Target, a thiol-disulfide isomerase and thioredoxin from Sediminispirochaeta: MLESVTTLTEYSKRVETTPLFLAYFTAPGCGVCTSIRPKIEGLLAAHPSIESCIIDISTQQKISAQLSIFSIPAVLFYAQGKETIREARYFSVEQLEEKIERYQALLEE

Starting design, an 82-residue minibinder: DEEEKMERIMKQFEELMEELEELEEEFEEAEDEEDRREIRREIREIERQIKYFIEALKKNEPEFFDEFIRRFRRRLRRRRRR

Folding the sequences together gives this model.
């Protein structure tokens, strides 16, 4: 579920306490973001063990700047608290899902 | 590392500028008014992202902003040859 996060403290806590965490970065008026978002939601629906959040870079600038996200759409993915995937602007959600599935399989053994 | 972060900043900005340039070329080549209106909307979206990029960097990462401006101005000078 893509729920908003409003502070770096909350973001960091989620990253540190969840085995698989995905952050999706967007803003109003982003046409590419509109096209990508349903694919991200589909990925998350297919993988309910992944916790997630959505960050609006226009209103949560401190979070996005701290994470060096200045262009959108973007995805950060964490496994065991470590950033393992960083994608921005143009990326294949299918390839992203394949990478995530490998991490998920390793943790579920 | 500060240099690696600076490279990420510059790469993100350059990608936006390249996309804007491509859209501006498409706009000049488009003959249908509906196509031109759609391309103009896309140009406005990229311009908003560029404006956000600069404002967010300046506000939240002022040391990197100073270096960003130096690198951006240097690249403009090389391309235009004033």
């Amino acid at each position: 579920m893509l729920e908003s996060v409003t502070t770096l403290t909350e973001y960091s806590k989620r990253v540190e306490t969840t085995p698989l965490f995905l952050a999706y970065f967007t803003a109003p008026g982003c046409g590419v973001c509109t096209s990508i978002r349903p694919k991200i939601e589909g990925l998350l629906a297919a993988h309910p063990s992944i916790e997630s959040c959505i960050i609006d870079i226009s209103t949560q600038q401190k979070i996005s700047a701290q994470l060096s996200i200045f262009s959108i759409p973007a995805v950060l993915f964490y496994a065991q608290g470590k950033e393992t995937i960083r994608e921005a602007r143009y990326f294949s959600v299918e390839q992203l899902e394949e990478k995530i599935e490998r991490y998920q399989a390793l943790l579920e053994e | 590392d500060e240099e690696e972060k600076m490279e990420r900043i510059m790469k993100q900005f350059e990608e936006l500028m390249e996309e804007l340039e491509e859209l501006e070329e498409e706009f000049e080549e488009a003959e249908d008014e509906e196509d031109r209106r759609e391309i103009r909307r896309e140009i406005r979206e990229i311009e908003r992202q560029i404006k956000y990029f600069i404002e967010a960097l300046k506000k939240n990462e002022p040391e990197f902003f100073d270096e960003f401006i130096r690198r951006f101005r240097r690249r403009l000078r090389r391309r235009r040859r004033r």

The site centered on the target's S68–I72 loop, whose F70 lay among I9 and Q12 from the binder's first helix and F53, A56 and L57 from its second. The second helix also met the target's G29–G31 stretch and its surface from I57 to A65, while the first reached target R86, R89 and Y90. All structures and binding outcomes here were predicted from modeled complexes, not measured. Each mutant was built on and compared with the template, the best design up to that point.

## E45H

Binder E45, in the second helix, rested against target G29 and C30 and hydrogen-bonded to the G31 backbone. Changing it to histidine gave a mutant that underperformed in silico. Its placement on the target was too uncertain to assign contacts. Target G31 lies at the start of a helix, where exposed backbone amides plausibly suit a carboxylate better than an imidazole.

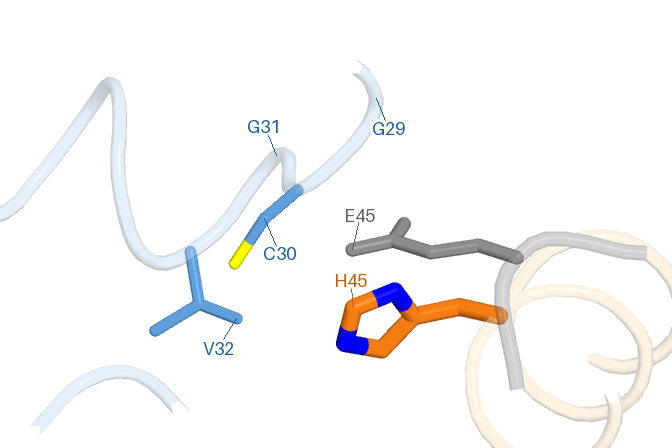
E45H beside target G29, C30, G31 and V32, with the old side chain in gray, the new one in orange and target residues in blue. Only one of the repeated predictions is pictured each time, with dashes for its possible hydrogen bonds; the text counts only contacts that most of the models share.

## Q49N

This change shortened binder Q49, which contacted target I72 and hydrogen-bonded to R89 from the second helix. The mutant outperformed the starting design in silico and became the template. N49 hydrogen-bonded to the backbone of target F70 and I72, while binder Y52 gained contact with target A27 and the first helix's contacts with target S71 shifted. The shorter amide probably had the right reach for the loop's main chain.

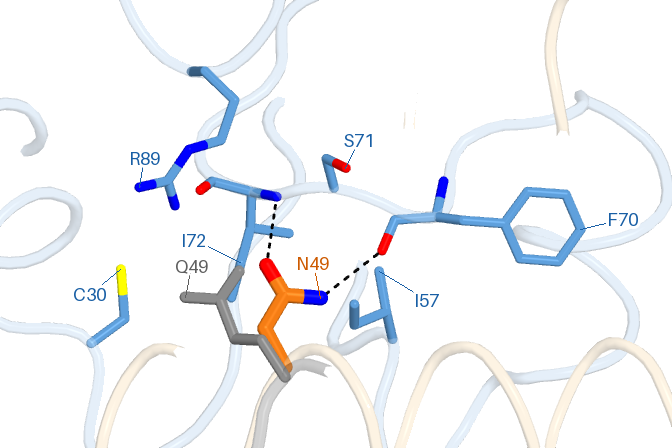
Q49N with target F70, S71, I72 and R89.

## E19W/E45S

Two binder glutamates were replaced together. E19, in the first helix, formed a salt bridge with target R89 and lay against Y90, hydrogen-bonding to it; E45 met target G29 and the G31 backbone. In silico, the pair underperformed by a wide margin. W19 leaned on target V32 and R89, and S45 only grazed the G29–G31 stretch. Losing polar anchors was the likely cost, though the share of each change was unclear.

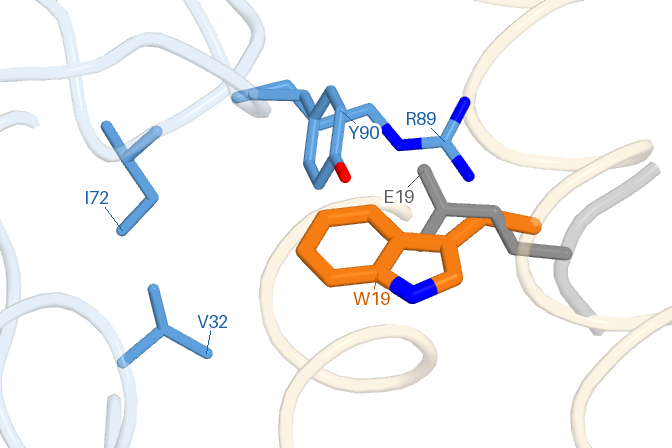
E19W among target V32, I72, R89 and Y90.

## I9W

Tryptophan replaced binder I9, a first-helix neighbor of target F70. The result greatly underperformed the template in silico. W9 still touched F70 and added a hydrogen bond to target S68, but binder Q12 lost its packing against target F70 and S71, along with a backbone hydrogen bond to S71. The bulky indole may have made its own contacts at the expense of its neighbor's fit.

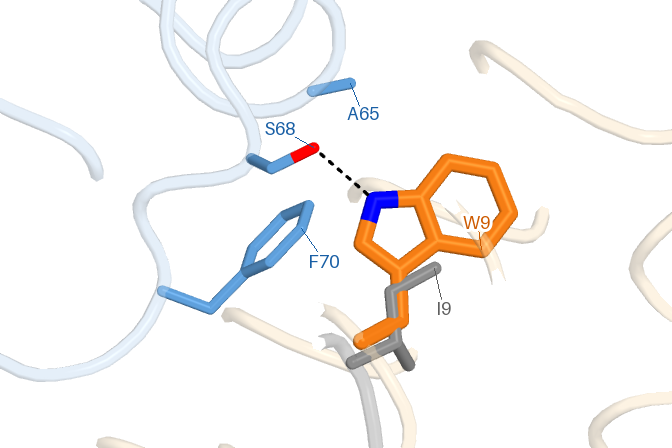
I9W near target A65, S68 and F70.

## F53Y

Binder F53 sat against target F70 from the second helix, and tyrosine added a hydroxyl to its ring. This mutant underperformed severely in silico, and no reliable bound arrangement emerged. Contacts therefore could not explain the result, although burying a hydroxyl without a partner was one possibility.

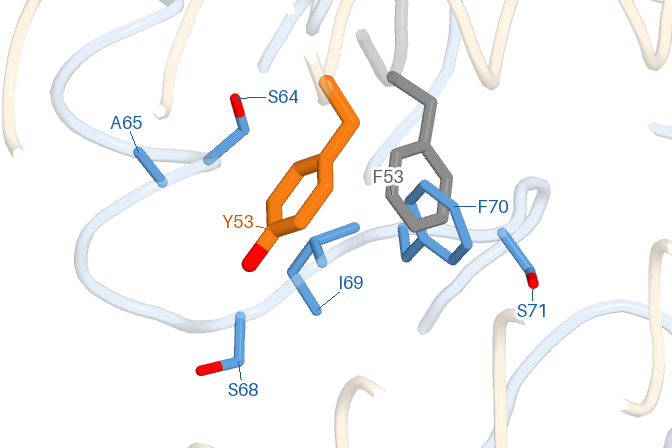
F53Y with target S64, A65 and the S68–S71 segment.

## E19K/A56Q

One change reversed the charge of binder E19, the partner of target R89 and Y90. The other enlarged binder A56, which touched target Q61 and F70 from the second helix. Together they underperformed heavily in silico, leaving the binder's position uncertain. Lysine could have repelled R89, and glutamine could have been too polar beside F70, but neither effect was isolated.

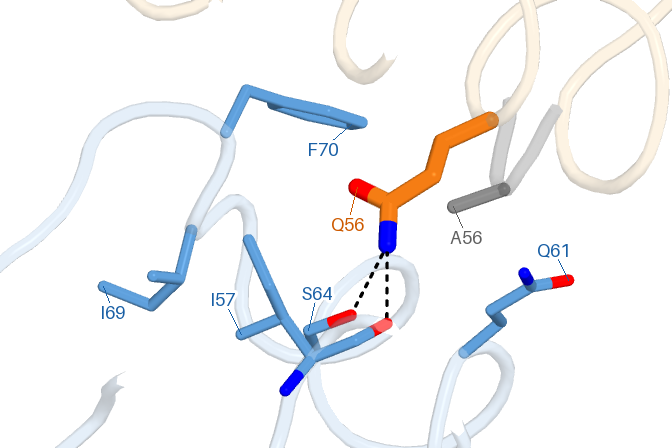
A56Q near target I57, Q61, S64 and F70.

## Y52Q

Binder Y52, in the second helix, lay across target A27, I57 and S58. With glutamine there, the design underperformed in silico. Q52 retained only the S58 contact, suggesting that the broad ring covered a surface that a slender polar side chain could not.

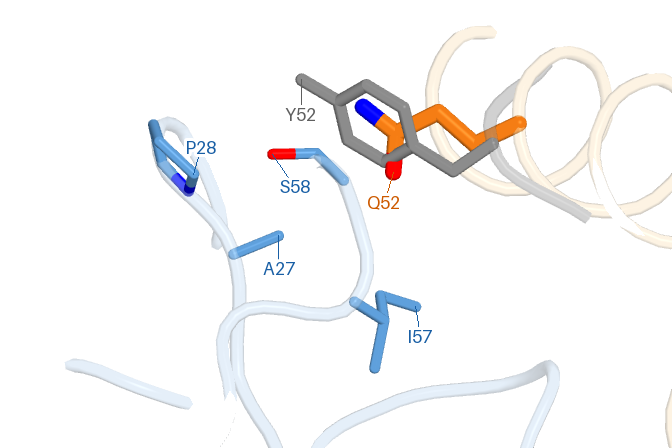
Y52Q beside target A27, P28, I57 and S58.

## Y52T/E61S

Threonine replaced the same tyrosine on target A27, I57 and S58, while serine replaced binder E61, a loop residue that skimmed target A65 and Q66. The double mutant underperformed the template in silico. T52 kept I57 and S58 but lost A27, and S61 found no lasting partner. Loss of the ring again offered a reason, although the serine may have contributed.

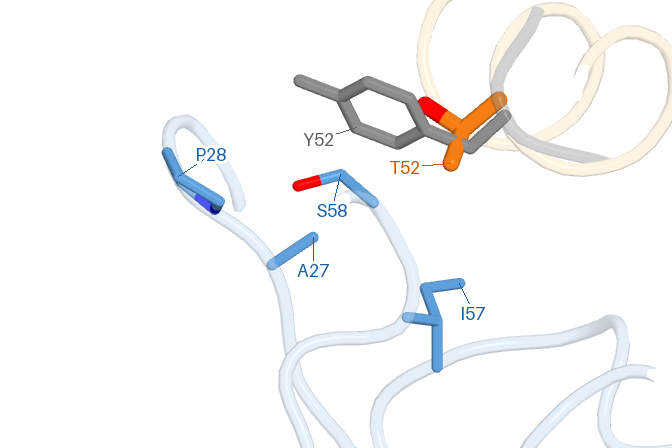
Y52T with target A27, P28, I57 and S58.

## E45F

Phenylalanine took the place of binder E45, which touched target G29 and hydrogen-bonded to the G31 backbone. In silico, the change underperformed. F45 lay against target G29, C30 and I72 without that hydrogen bond, and binder Q12 and L16 lost contacts with target S71 and R89, respectively. Extra nonpolar contact apparently did not make up for the carboxylate.

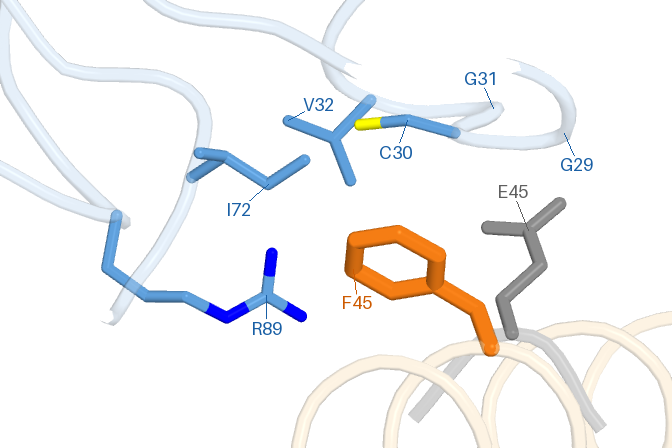
E45F near target G29–V32, I72 and R89.

## N60E/E61L

These changes fell where the binder's second helix ran into a loop. There, N60 contacted target K62 and A65, and E61 only brushed A65 and Q66. The mutant outperformed the template in silico, and both changes were carried forward alongside Q49N.

E60 formed a salt bridge with target K62 and touched Q61 and A65, while L61 settled against target A65 and F70. Binder K5, Y52 and K59 also gained hydrogen bonds to the target. Charge pairing and fuller burial of F70 were both plausible reasons, and neither change could be credited alone.

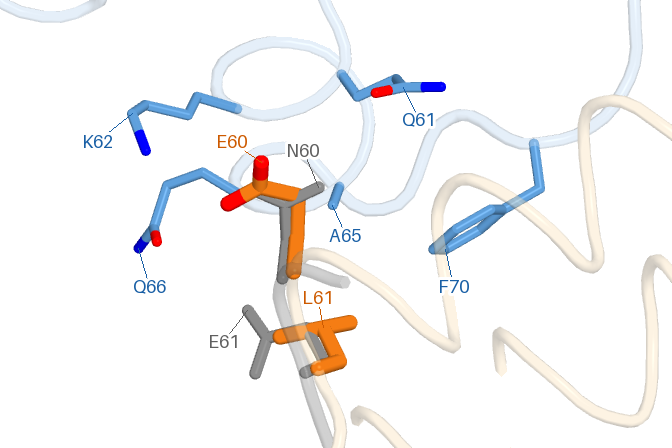
N60E/E61L with target Q61, K62, A65, Q66 and F70.

## E45D

In the new template, binder E45 still hydrogen-bonded to the target's G31 backbone. Shortening it to aspartate roughly matched the template in silico, and the change was not kept. D45 made the same bond, which suggested that the acidic group mattered more than its reach.

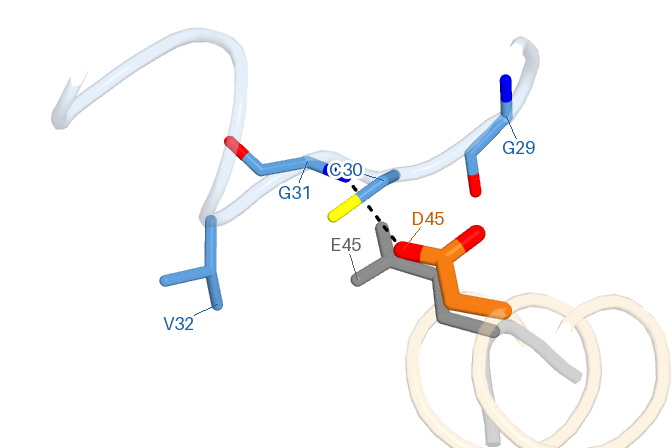
E45D beside target G29, C30, G31 and V32.

## A56I

Binder A56, whose methyl group touched target Q61 and F70, became isoleucine. Outperforming in silico, this mutant took over as the template. I56 kept both contacts and extended to target I57 and A65, probably filling space that alanine had left open. Elsewhere, binder K5 gained a hydrogen bond to target S68, while binder K59 lost its bond to Q61.

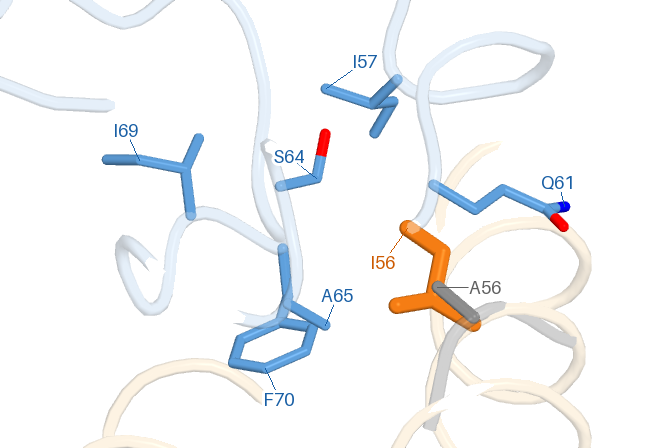
A56I among target I57, Q61, A65 and F70.

## E15Q

This change neutralized binder E15, a first-helix residue with no consistent target contact. Performance in silico was essentially unchanged, so the template stood. Q15 did reach target R89, but that peripheral contact seemed to add little.

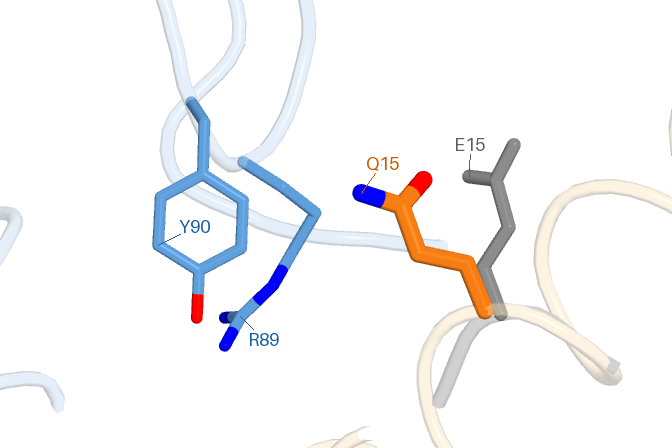
E15Q near target R89 and Y90.

## E45D alongside I56

Aspartate was tried again at binder position 45, where the glutamate now made only glancing contact with target G29, G31 and V32. The mutant came out about level in silico and was not adopted. D45 restored the hydrogen bond to the G31 backbone, so the acid's presence near the helix start may have counted for more than that particular bond.

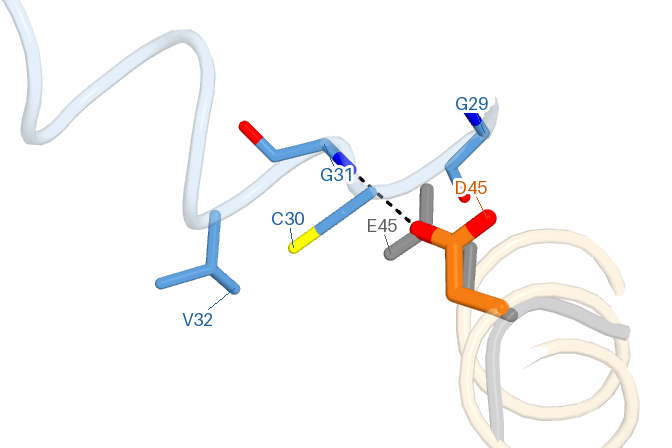
E45D with target G29–V32.

## I46Y

Binder I46, in the second helix and just within reach of target R89, was changed to tyrosine. The mutant underperformed in silico. Y46 lay against R89 and hydrogen-bonded to target Y90, but binder E19 lost its own bond to Y90, and binder K5 lost its bond to target S68. The tyrosine seemed to compete for a partner that was already engaged.

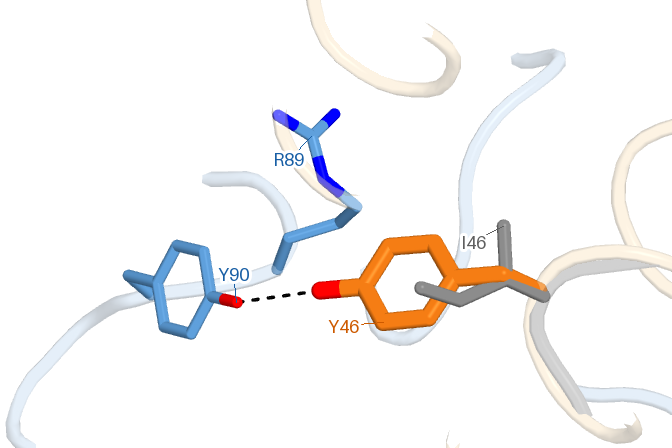
I46Y beside target R89 and Y90.

## L57I

Binder L57 touched target F70 from the second helix. Its isomer, isoleucine, performed on a par with it in silico, and leucine stayed. Binder I57 preserved the F70 contact and binder L16 picked up target S71; the position of the branch apparently mattered little.

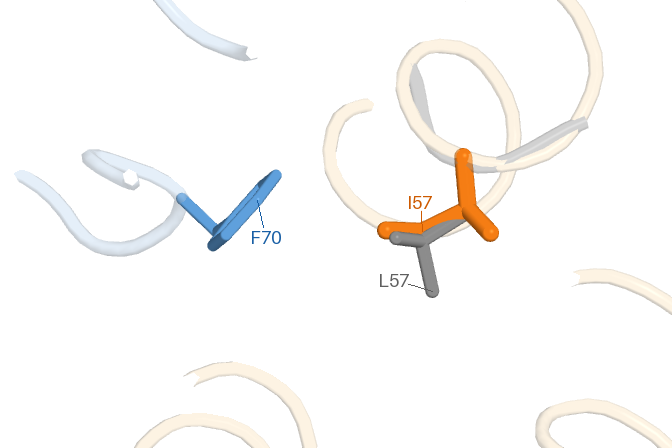
L57I next to target F70.

## L57V

The same leucine beside target F70 was next trimmed to valine. This neither outperformed nor underperformed appreciably in silico, leaving the template as it was. V57 still reached F70, and binder L16 again gained target S71, suggesting that a smaller aliphatic side chain sufficed here.

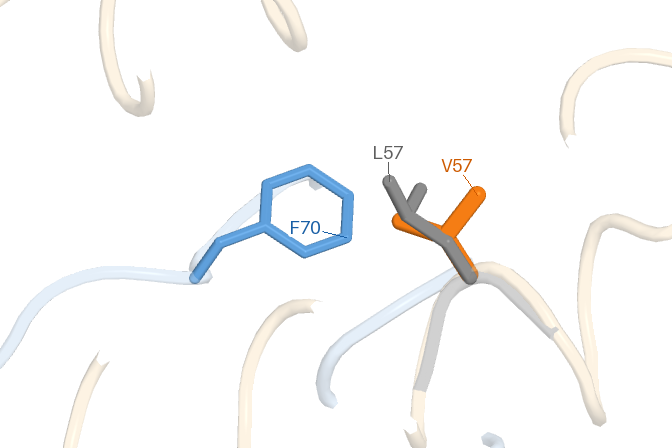
L57V with target F70.

## E19W/I46E

Tryptophan replaced binder E19, the partner of target R89 and Y90, while glutamate replaced binder I46, at the fringe of R89. The combination underperformed sharply in silico. E46 took over the salt bridge to R89, and W19 contacted both target residues and hydrogen-bonded to Y90, so the local contacts did not explain the drop. Farther off, binder K5 lost hydrogen bonds to target A65 and S68, and binder R8 was no longer close to target R86, hinting at a shifted first helix. Either change could have been responsible.

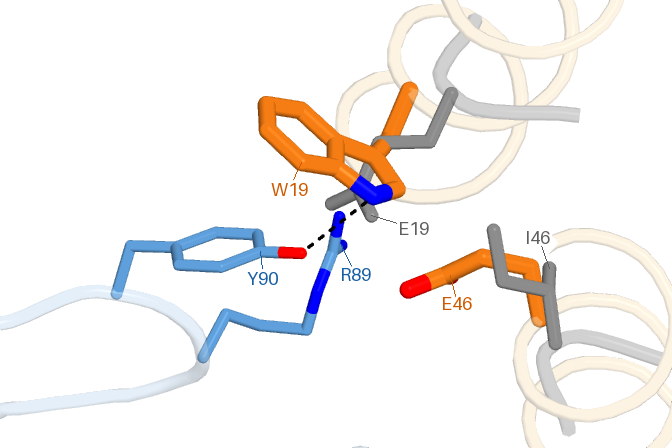
E19W/I46E beside target R89 and Y90.

## R48S

Binder R48, in the second helix, rested on target G29 and hydrogen-bonded to its backbone. A serine there roughly tied with the template in silico and was not retained. S48 kept only a faint contact with target P28, so the arginine's interactions probably contributed little overall.

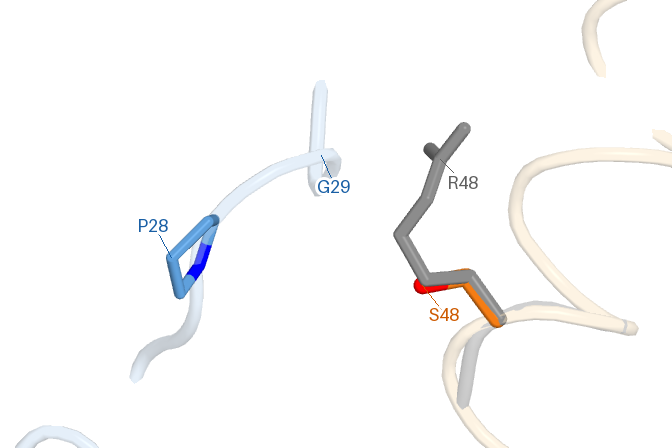
R48S near target P28 and G29.

## The final design and what the predictions favored

The best design was Q49N/A56I/N60E/E61L. It far outperformed the starting design in silico, and its interface was predicted with confidence.

Final sequence: DEEEKMERIMKQFEELMEELEELEEEFEEAEDEEDRREIRREIREIERNIKYFIEILKKELPEFFDEFIRRFRRRLRRRRRR

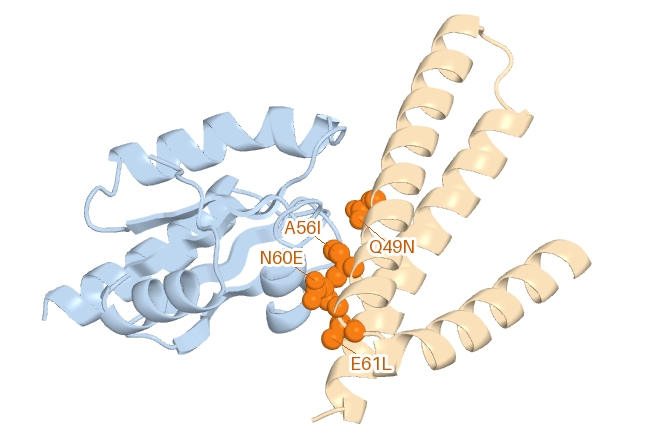
The whole final complex, with the target in pale blue, the binder in pale orange and the Q49N/A56I/N60E/E61L side chains as orange spheres.

The predictions favored a snug nonpolar enclosure for target F70, built from binder I9, F53, I56, L57 and L61. Isoleucine did better than alanine at 56, and position 57 accepted leucine, isoleucine or valine. Tryptophan at 9 and tyrosine at 53 were strongly disfavored. Beside this core, binder Q12 and N49 supplied amides for the target loop's backbone, with the shorter amide preferred at 49. Binder position 52 did better with tyrosine than with the smaller polar residues tried.

Around the rim, the predictions favored acidic binder residues: E19 facing target R89 and Y90, E60 facing target K62 (tested only together with L61), and glutamate or aspartate at 45 near target G31. Binder positions 15 and 48 tolerated the changes tried. The changes to avoid were histidine or phenylalanine at 45, tyrosine at 46 and probably any loss of E19, whose replacement always came with a second change and always with a large predicted drop.